# Shaping a nanobody for ribonuclease VapC

How does a binder cover greasy side chains without stranding the charges beside them? That is the problem posed by this mostly helical site on ribonuclease VapC, from an unclassified Candidatus Micrarchaeota archaeon. Nothing here was measured: every structure and outcome is a computed prediction.

Target: MDYVDANIIIYAFLDEGAKSEACKRLLTDADLVTSSLSLDEVAYKLFKKVSPAFASTALKILLSSPRLAIVPFQHEHFSVFTELVESGIYPRDAVHAATALKSNCKFIYSEDGDFDRLSIPRKTPW

Starting nanobody: QVQLVETGGGLVQPGGSLRLSCTASGFTGILLYETWYRQAPGKQRELVAVIVTFEDITNYTDSVRGRFTISRDNTKNMVYLQMNSLKPEDTAVYYCNVNNSKSWGQGTQVTVSS

Predicted starting complex, target first:
Amino acid sequence: MDYVDANIIIYAFLDEGAKSEACKRLLTDADLVTSSLSLDEVAYKLFKKVSPAFASTALKILLSSPRLAIVPFQHEHFSVFTELVESGIYPRDAVHAATALKSNCKFIYSEDGDFDRLSIPRKTPW
Amino acid sequence: QVQLVETGGGLVQPGGSLRLSCTASGFTGILLYETWYRQAPGKQRELVAVIVTFEDITNYTDSVRGRFTISRDNTKNMVYLQMNSLKPEDTAVYYCNVNNSKSWGQGTQVTVSS
Repeated sequence: MDYVDANIIIYAFLDEGAKSEACKRLLTDADLVTSSLSLDEVAYKLFKKVSPAFASTALKILLSSPRLAIVPFQHEHFSVFTELVESGIYPRDAVHAATALKSNCKFIYSEDGDFDRLSIPRKTPW
Repeated sequence: QVQLVETGGGLVQPGGSLRLSCTASGFTGILLYETWYRQAPGKQRELVAVIVTFEDITNYTDSVRGRFTISRDNTKNMVYLQMNSLKPEDTAVYYCNVNNSKSWGQGTQVTVSS
């Protein structure tokens, strides 16, 4: 299983062209993990960019996906999260990183190079 | 790249009905959802309705819920907006879109006036 960050999901919903198509294909075809924080980030962006109704619709799509595991941020993540923050990873990114590490993900799908500091390799769907 | 053509607008009295149609051509790739937007004079473009292409999921902005219905005809590759119980506040140029692309058609004018 691979981890997907919020920006990859946002690309699938909002953008066009080859990046967006690769993100849509990833979400359709792969077994993925993301944090419940990703749903907040996706919803916030779509709420601002489009509307509350659109954000709600996107959330329903994500919640109905059988291939996307949405992991709540729980007590078990906090020790890894604290270590990541101490090492200089921004706290929001540390939520994603801790979730990916605790979920034993093989790759992190993200455009954010800050994840390159992790033991889990980063890639993009494109 | 994608070309969008909206038809079916017109002048109608309050309480009347219109059916808008949208044709999208030149689209390639995974079609995730289709939308109707509207823009009234002096206002920003706003979402009216959304339909998901692979599931029976639709949604609407609150001001049109229960009055408007978005639908697809897959055999004709057409998207429709059935507008019932029209109000003067629905007066706007209506636009369709696919996957929230940056390509926009000319839209179709809906005017609700007595």

Residues are numbered sequentially along each chain, not by an antibody scheme, and belong to the nanobody unless marked as the target's. Each trial alters the current lead, initially the starting design.

## 1. The CDR3 serine

Problem: What does S101G do?

Solution: Predicted binding is greatly reduced. S101 only grazes target E16, yet the variant has no reliable pose. Contacts do not explain this; glycine may loosen the loop.

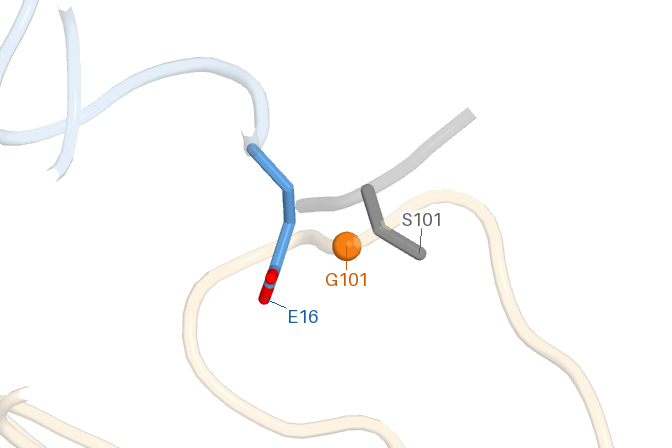
S101G near target E16, with the old side chain gray, the new one orange and target residues blue. Here and below, any dashes link polar atoms that lie close in one sampled model; a bond that most other predictions lack is treated as absent in the text.

## 2. A hydroxyl in CDR1

Problem: How does F27Y fare?

Solution: It leaves predicted binding essentially unchanged. F27 has no consistent contact, and tyrosine merely brushes target E21 and K24, apparently too little to matter. The lead stays.

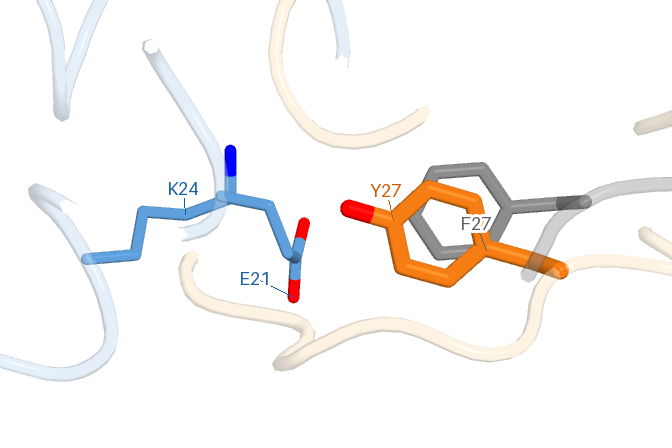
F27Y near target E21 and K24.

## 3. Two polar positions

Problem: What follows from T28Q + N99M, in CDR1 and CDR3?

Solution: Predicted binding is sharply reduced. T28 skims target E21 and N99 rests against target K24, but the variant cannot be placed with confidence. Neither change can be blamed individually.

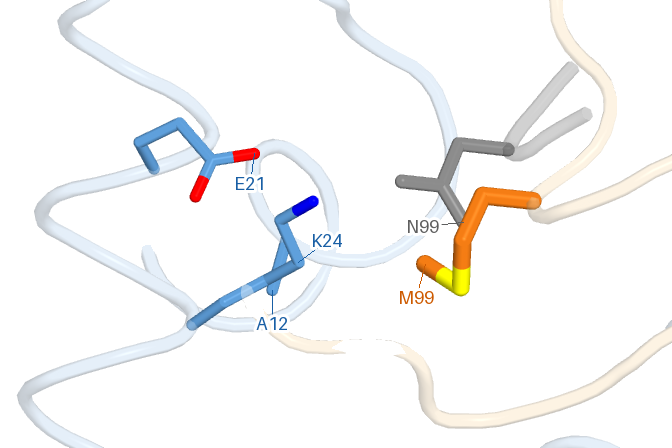
N99M near target A12, E21 and K24.

## 4. One base for another

Problem: Does K102R, in CDR3, make a difference?

Solution: Predicted binding is improved. The backbone hydrogen bond to target E16 survives, and arginine also packs against that glutamate, perhaps helped by its broad, positively charged tip. K102R joins the lead.

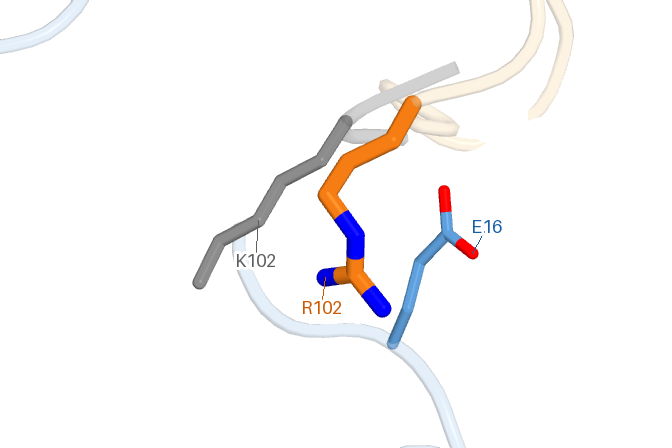
K102R beside target E16.

## 5. Amide to acid

Problem: N99 touches target K24, so what comes of N99D?

Solution: Predicted binding is greatly reduced, and no dependable pose emerges. Aspartate could pair with the lysine, but target E21 is also nearby. Without a pose, the cause remains uncertain.

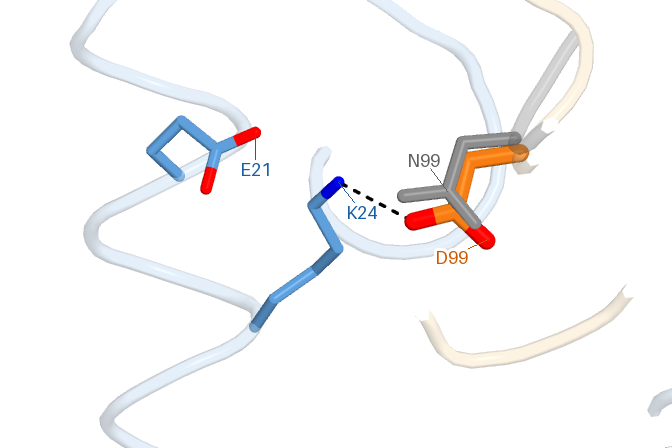
N99D near target E21 and K24.

## 6. A ring in CDR1

Problem: What is the effect of L32F?

Solution: Predicted binding is reduced. In the current lead, leucine packs on target K24; phenylalanine adds target F13, L27 and T28, and the nanobody's F54 also reaches T28. More contact evidently does not guarantee a better fit.

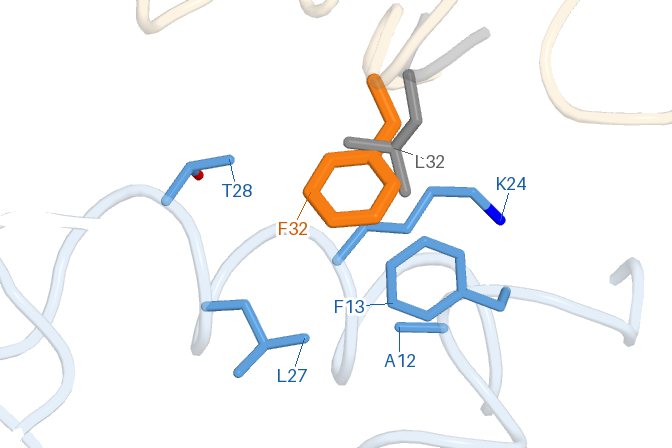
L32F among target A12, F13, K24, L27 and T28.

## 7. A ring in CDR2

Problem: And E55W?

Solution: This change leaves predicted binding reduced. Glutamate hardly reaches target S64, whereas tryptophan lies against target loop residues S65 and P66. However, I57 leaves target K60, and N59 loses its hydrogen bond to the target A53 backbone, which may outweigh the gain.

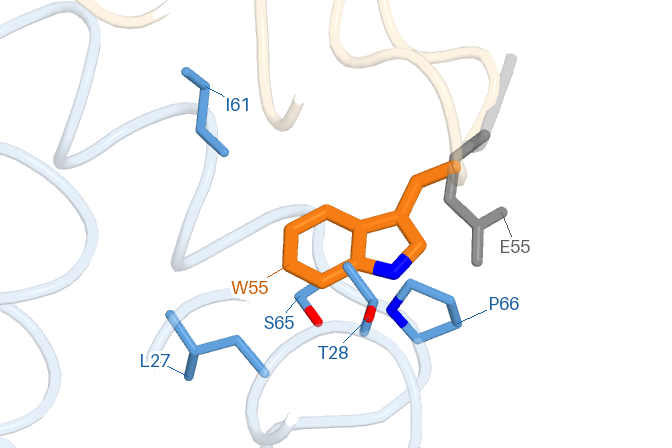
E55W near target I61, S65 and P66, with the old binder laid onto the new pose.

## 8. Both rings

Problem: What happens with L32F + E55W?

Solution: Predicted binding is greatly improved, although each change alone reduces it. The pose shifts: F32 meets target A12, F13, K24 and L27, while W55 covers target I61, S65 and P66. V50 gains target I61 and I57 gains target S64, though N59 loses its hydrogen bonds to target A53 and T57.

The two rings seem to support an arrangement that neither secures alone. Both enter the lead.

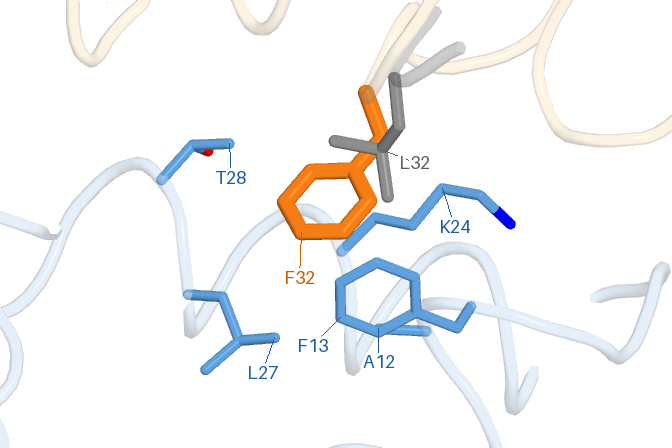
L32F with target A12, F13, K24, L27 and T28.

## 9. The CDR2 isoleucine

Problem: How does the current lead respond to I57F?

Solution: With greatly improved predicted binding. Phenylalanine keeps isoleucine's contacts with target I61 and S64 and adds target K60, whose long carbon chain can support a ring. F32 and Y33 now reach target I61, and W55 hydrogen-bonds to target S64.

A few contacts lapse, including V50's with target I61, but the aromatic cluster around that isoleucine plausibly compensates. I57F is carried forward.

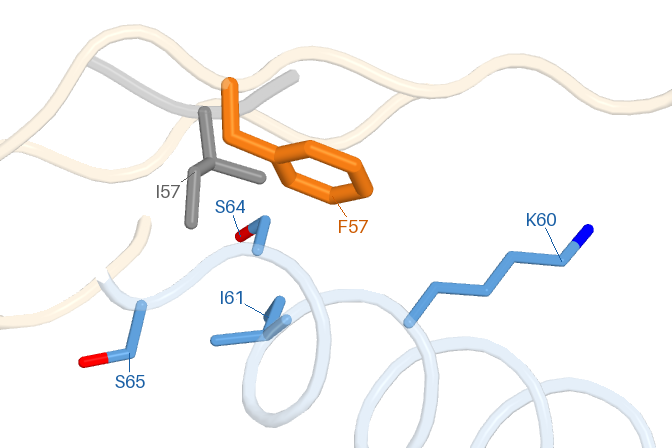
I57F beside target K60, I61, S64 and S65.

## 10. One smaller, one larger

Problem: What about I30A + V52L, in CDR1 and CDR2?

Solution: Predicted binding is much reduced. Alanine keeps the backbone hydrogen bond to target E21 but gives up isoleucine's packing on target E21, K24 and R25. Leucine, like valine, touches target I61, yet F32 and Y33 lose it. Lost packing, crowding or both could be responsible.

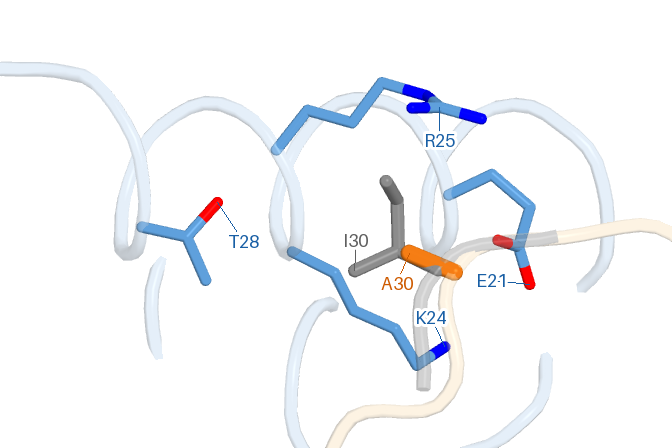
I30A near target E21, K24, R25 and T28.

## 11. An acid and a glycine

Problem: Where does V52E + R102G take the design?

Solution: To greatly reduced predicted binding. Glutamate replaces valine against target I61, putting charge on a hydrophobic surface, and F32 loses target L27 and I61. R102 by now only grazes target D15, and glycine grazes target E16. Burying the acid is a plausible cost, but the changes are not separated.

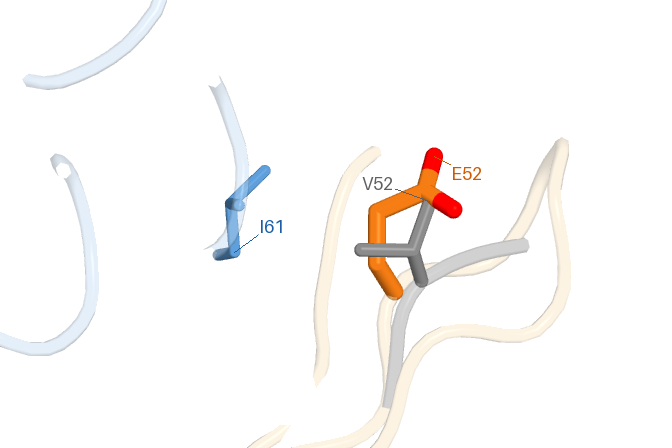
V52E beside target I61.

## 12. The acid in a new setting

Problem: What does N99D do to the current lead?

Solution: This time predicted binding is about unchanged. Packing on target K24 becomes a salt bridge, and the I30 backbone also hydrogen-bonds to that lysine, while F32 loses target T28 and framework L47 loses target F54. Gains and losses may cancel, and the change is not kept. Compared with trial 5, the surrounding interface evidently matters.

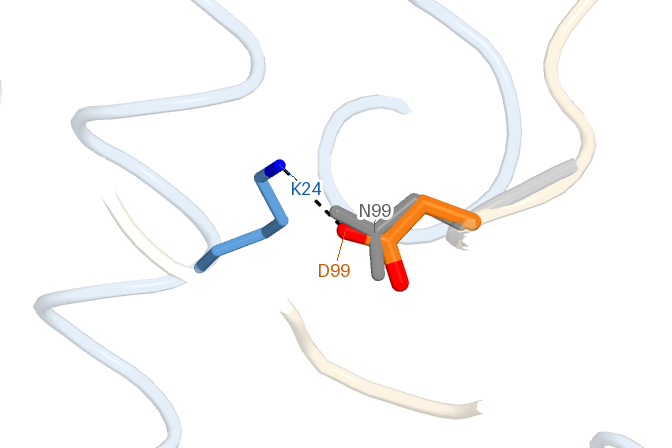
N99D beside target K24.

## 13. Longer side chains in CDR3

Problem: How does N99R + N100M perform?

Solution: Predicted binding is reduced. Arginine gives up asparagine's contact with target K24 and barely reaches target D15 and E16. N100 touches target F54, and methionine adds target L14 and V50, but L47 loses target F54 and F32 loses target T28. The added hydrophobic contact does not appear to repay the losses.

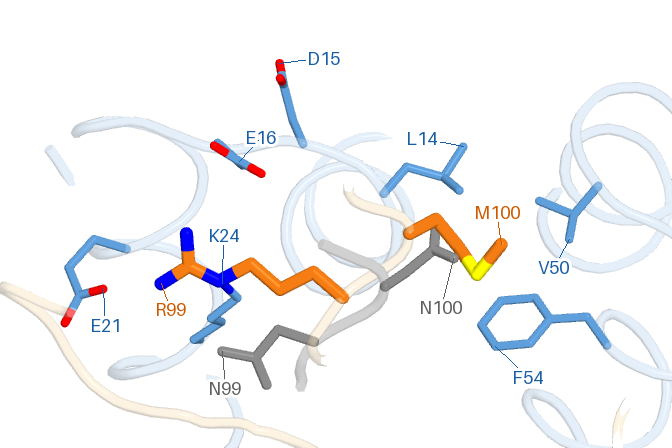
N99R + N100M near target L14, D15, E16, E21, K24, V50 and F54.

## 14. Two branched side chains

Problem: What results from F32V + N100L?

Solution: Reduced predicted binding. Valine retains target K24 and T28 but loses the ring's contacts with target F13, L27 and I61. Leucine adds target V50 to asparagine's contact with target F54, which L47 loses. The missing ring is a likely cause, though not an isolated one.

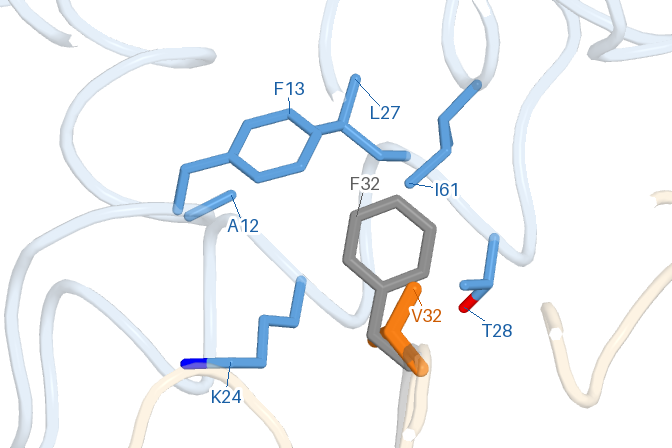
F32V among target A12, F13, K24, L27, T28 and I61.

## 15. Moving an arginine

Problem: What does N99R + R102T bring?

Solution: Predicted binding is reduced. R99 forms salt bridges with target D15 and E21, plus a backbone hydrogen bond to D15, but brings positive charge close to target K24, where asparagine simply packed. Threonine loses R102's faint touch on target D15. Repulsion may offset the bridges, and F32 and L47 shed the same contacts as in trial 13.

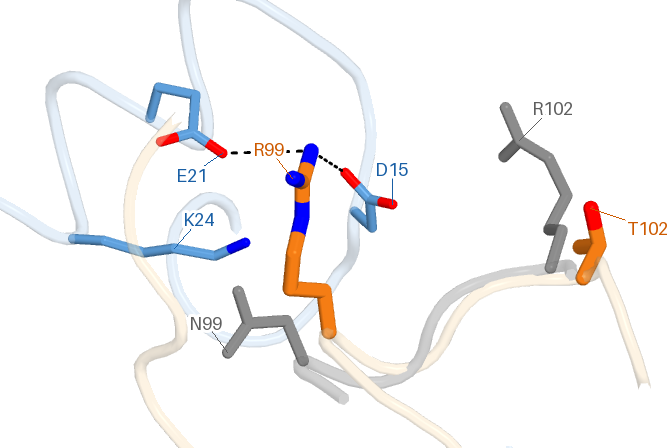
N99R + R102T near target D15, E21 and K24.

## 16. A hydroxyl on the ring

Problem: Does F32Y matter?

Solution: Yes, predicted binding is reduced. Tyrosine keeps target F13, K24, L27 and T28 but loses target I61, and L47 leaves target F54. The hydroxyl probably suits this largely nonpolar spot poorly.

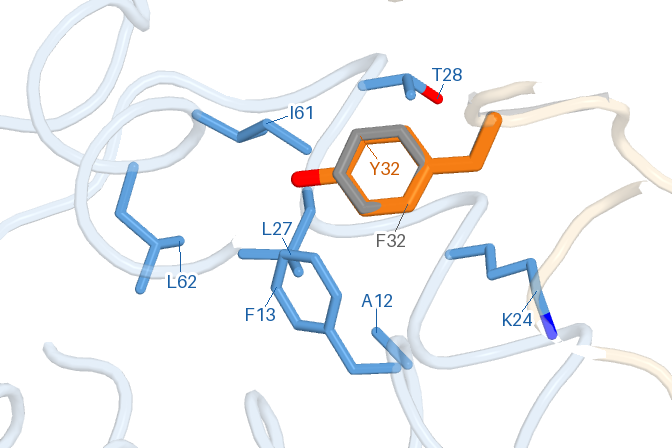
F32Y among target F13, K24, L27, T28 and I61.

## 17. Rings to polar side chains

Problem: What is the result of Y33E + F54S, in CDR1 and CDR2?

Solution: Predicted binding is sharply reduced, with no trustworthy pose. In the lead, Y33 hydrogen-bonds to the target F13 backbone and packs on target F13, F54 and I61, while the nanobody's F54 rests on target T28. Y33's wider role makes it the likelier loss, but the pair cannot establish that.

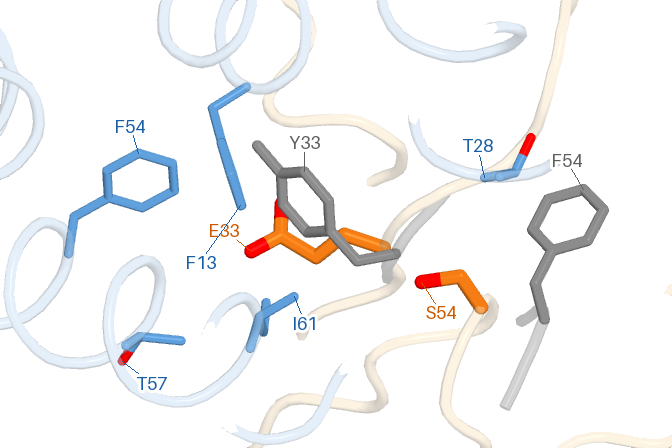
Y33E + F54S near target F13, T28, F54, T57 and I61, with the variant laid onto the earlier design's pose.

## 18. Glycine in CDR2

Problem: What does W55G do?

Solution: It leaves predicted binding greatly reduced. Glycine holds none of tryptophan's contacts with target I61, S64, S65 and P66. F32 also loses target T28 and I61, and Y33 loses its hydrogen bond to target F13, suggesting that W55 steadies CDR1 as well.

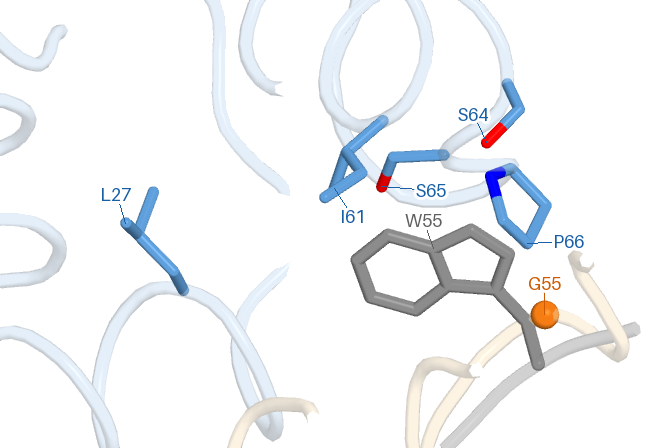
W55G near target L27, I61, S64, S65 and P66.

## What this target wants

The best design comes from trial 9 and carries L32F + E55W + I57F + K102R. Its modelled interface is confident, and predicted binding is greatly improved over the start.

Final nanobody: QVQLVETGGGLVQPGGSLRLSCTASGFTGILFYETWYRQAPGKQRELVAVIVTFWDFTNYTDSVRGRFTISRDNTKNMVYLQMNSLKPEDTAVYYCNVNNSRSWGQGTQVTVSS

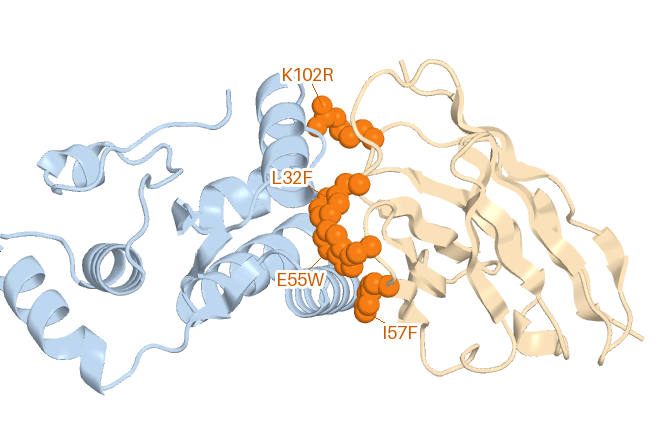
The final complex, with the target pale blue, the nanobody pale orange and side chains that differ from the start as orange spheres.

The predictions favor an aromatic cluster around target I61. Position 32 prefers phenylalanine to tyrosine, provided tryptophan at 55 accompanies it and covers the target's S64 to P66 stretch. Phenylalanine at 57 lies along target K60, I61 and S64, and Y33 supplies both packing and a hydrogen bond at target F13. Hydrophobic I30 and V52 and the nanobody's F54 look worth keeping, though they were changed only in pairs.

In CDR3, the predictions favor retaining S101 and the small polar N99 and N100. Arginine at 102 helps when introduced, although its contact later fades. Avoid glycine at 55 or 101, and be wary of charge against target I61 or arginine beside target K24. Extra salt bridges bring no predicted gain here; the largest gains come from rings that fit together.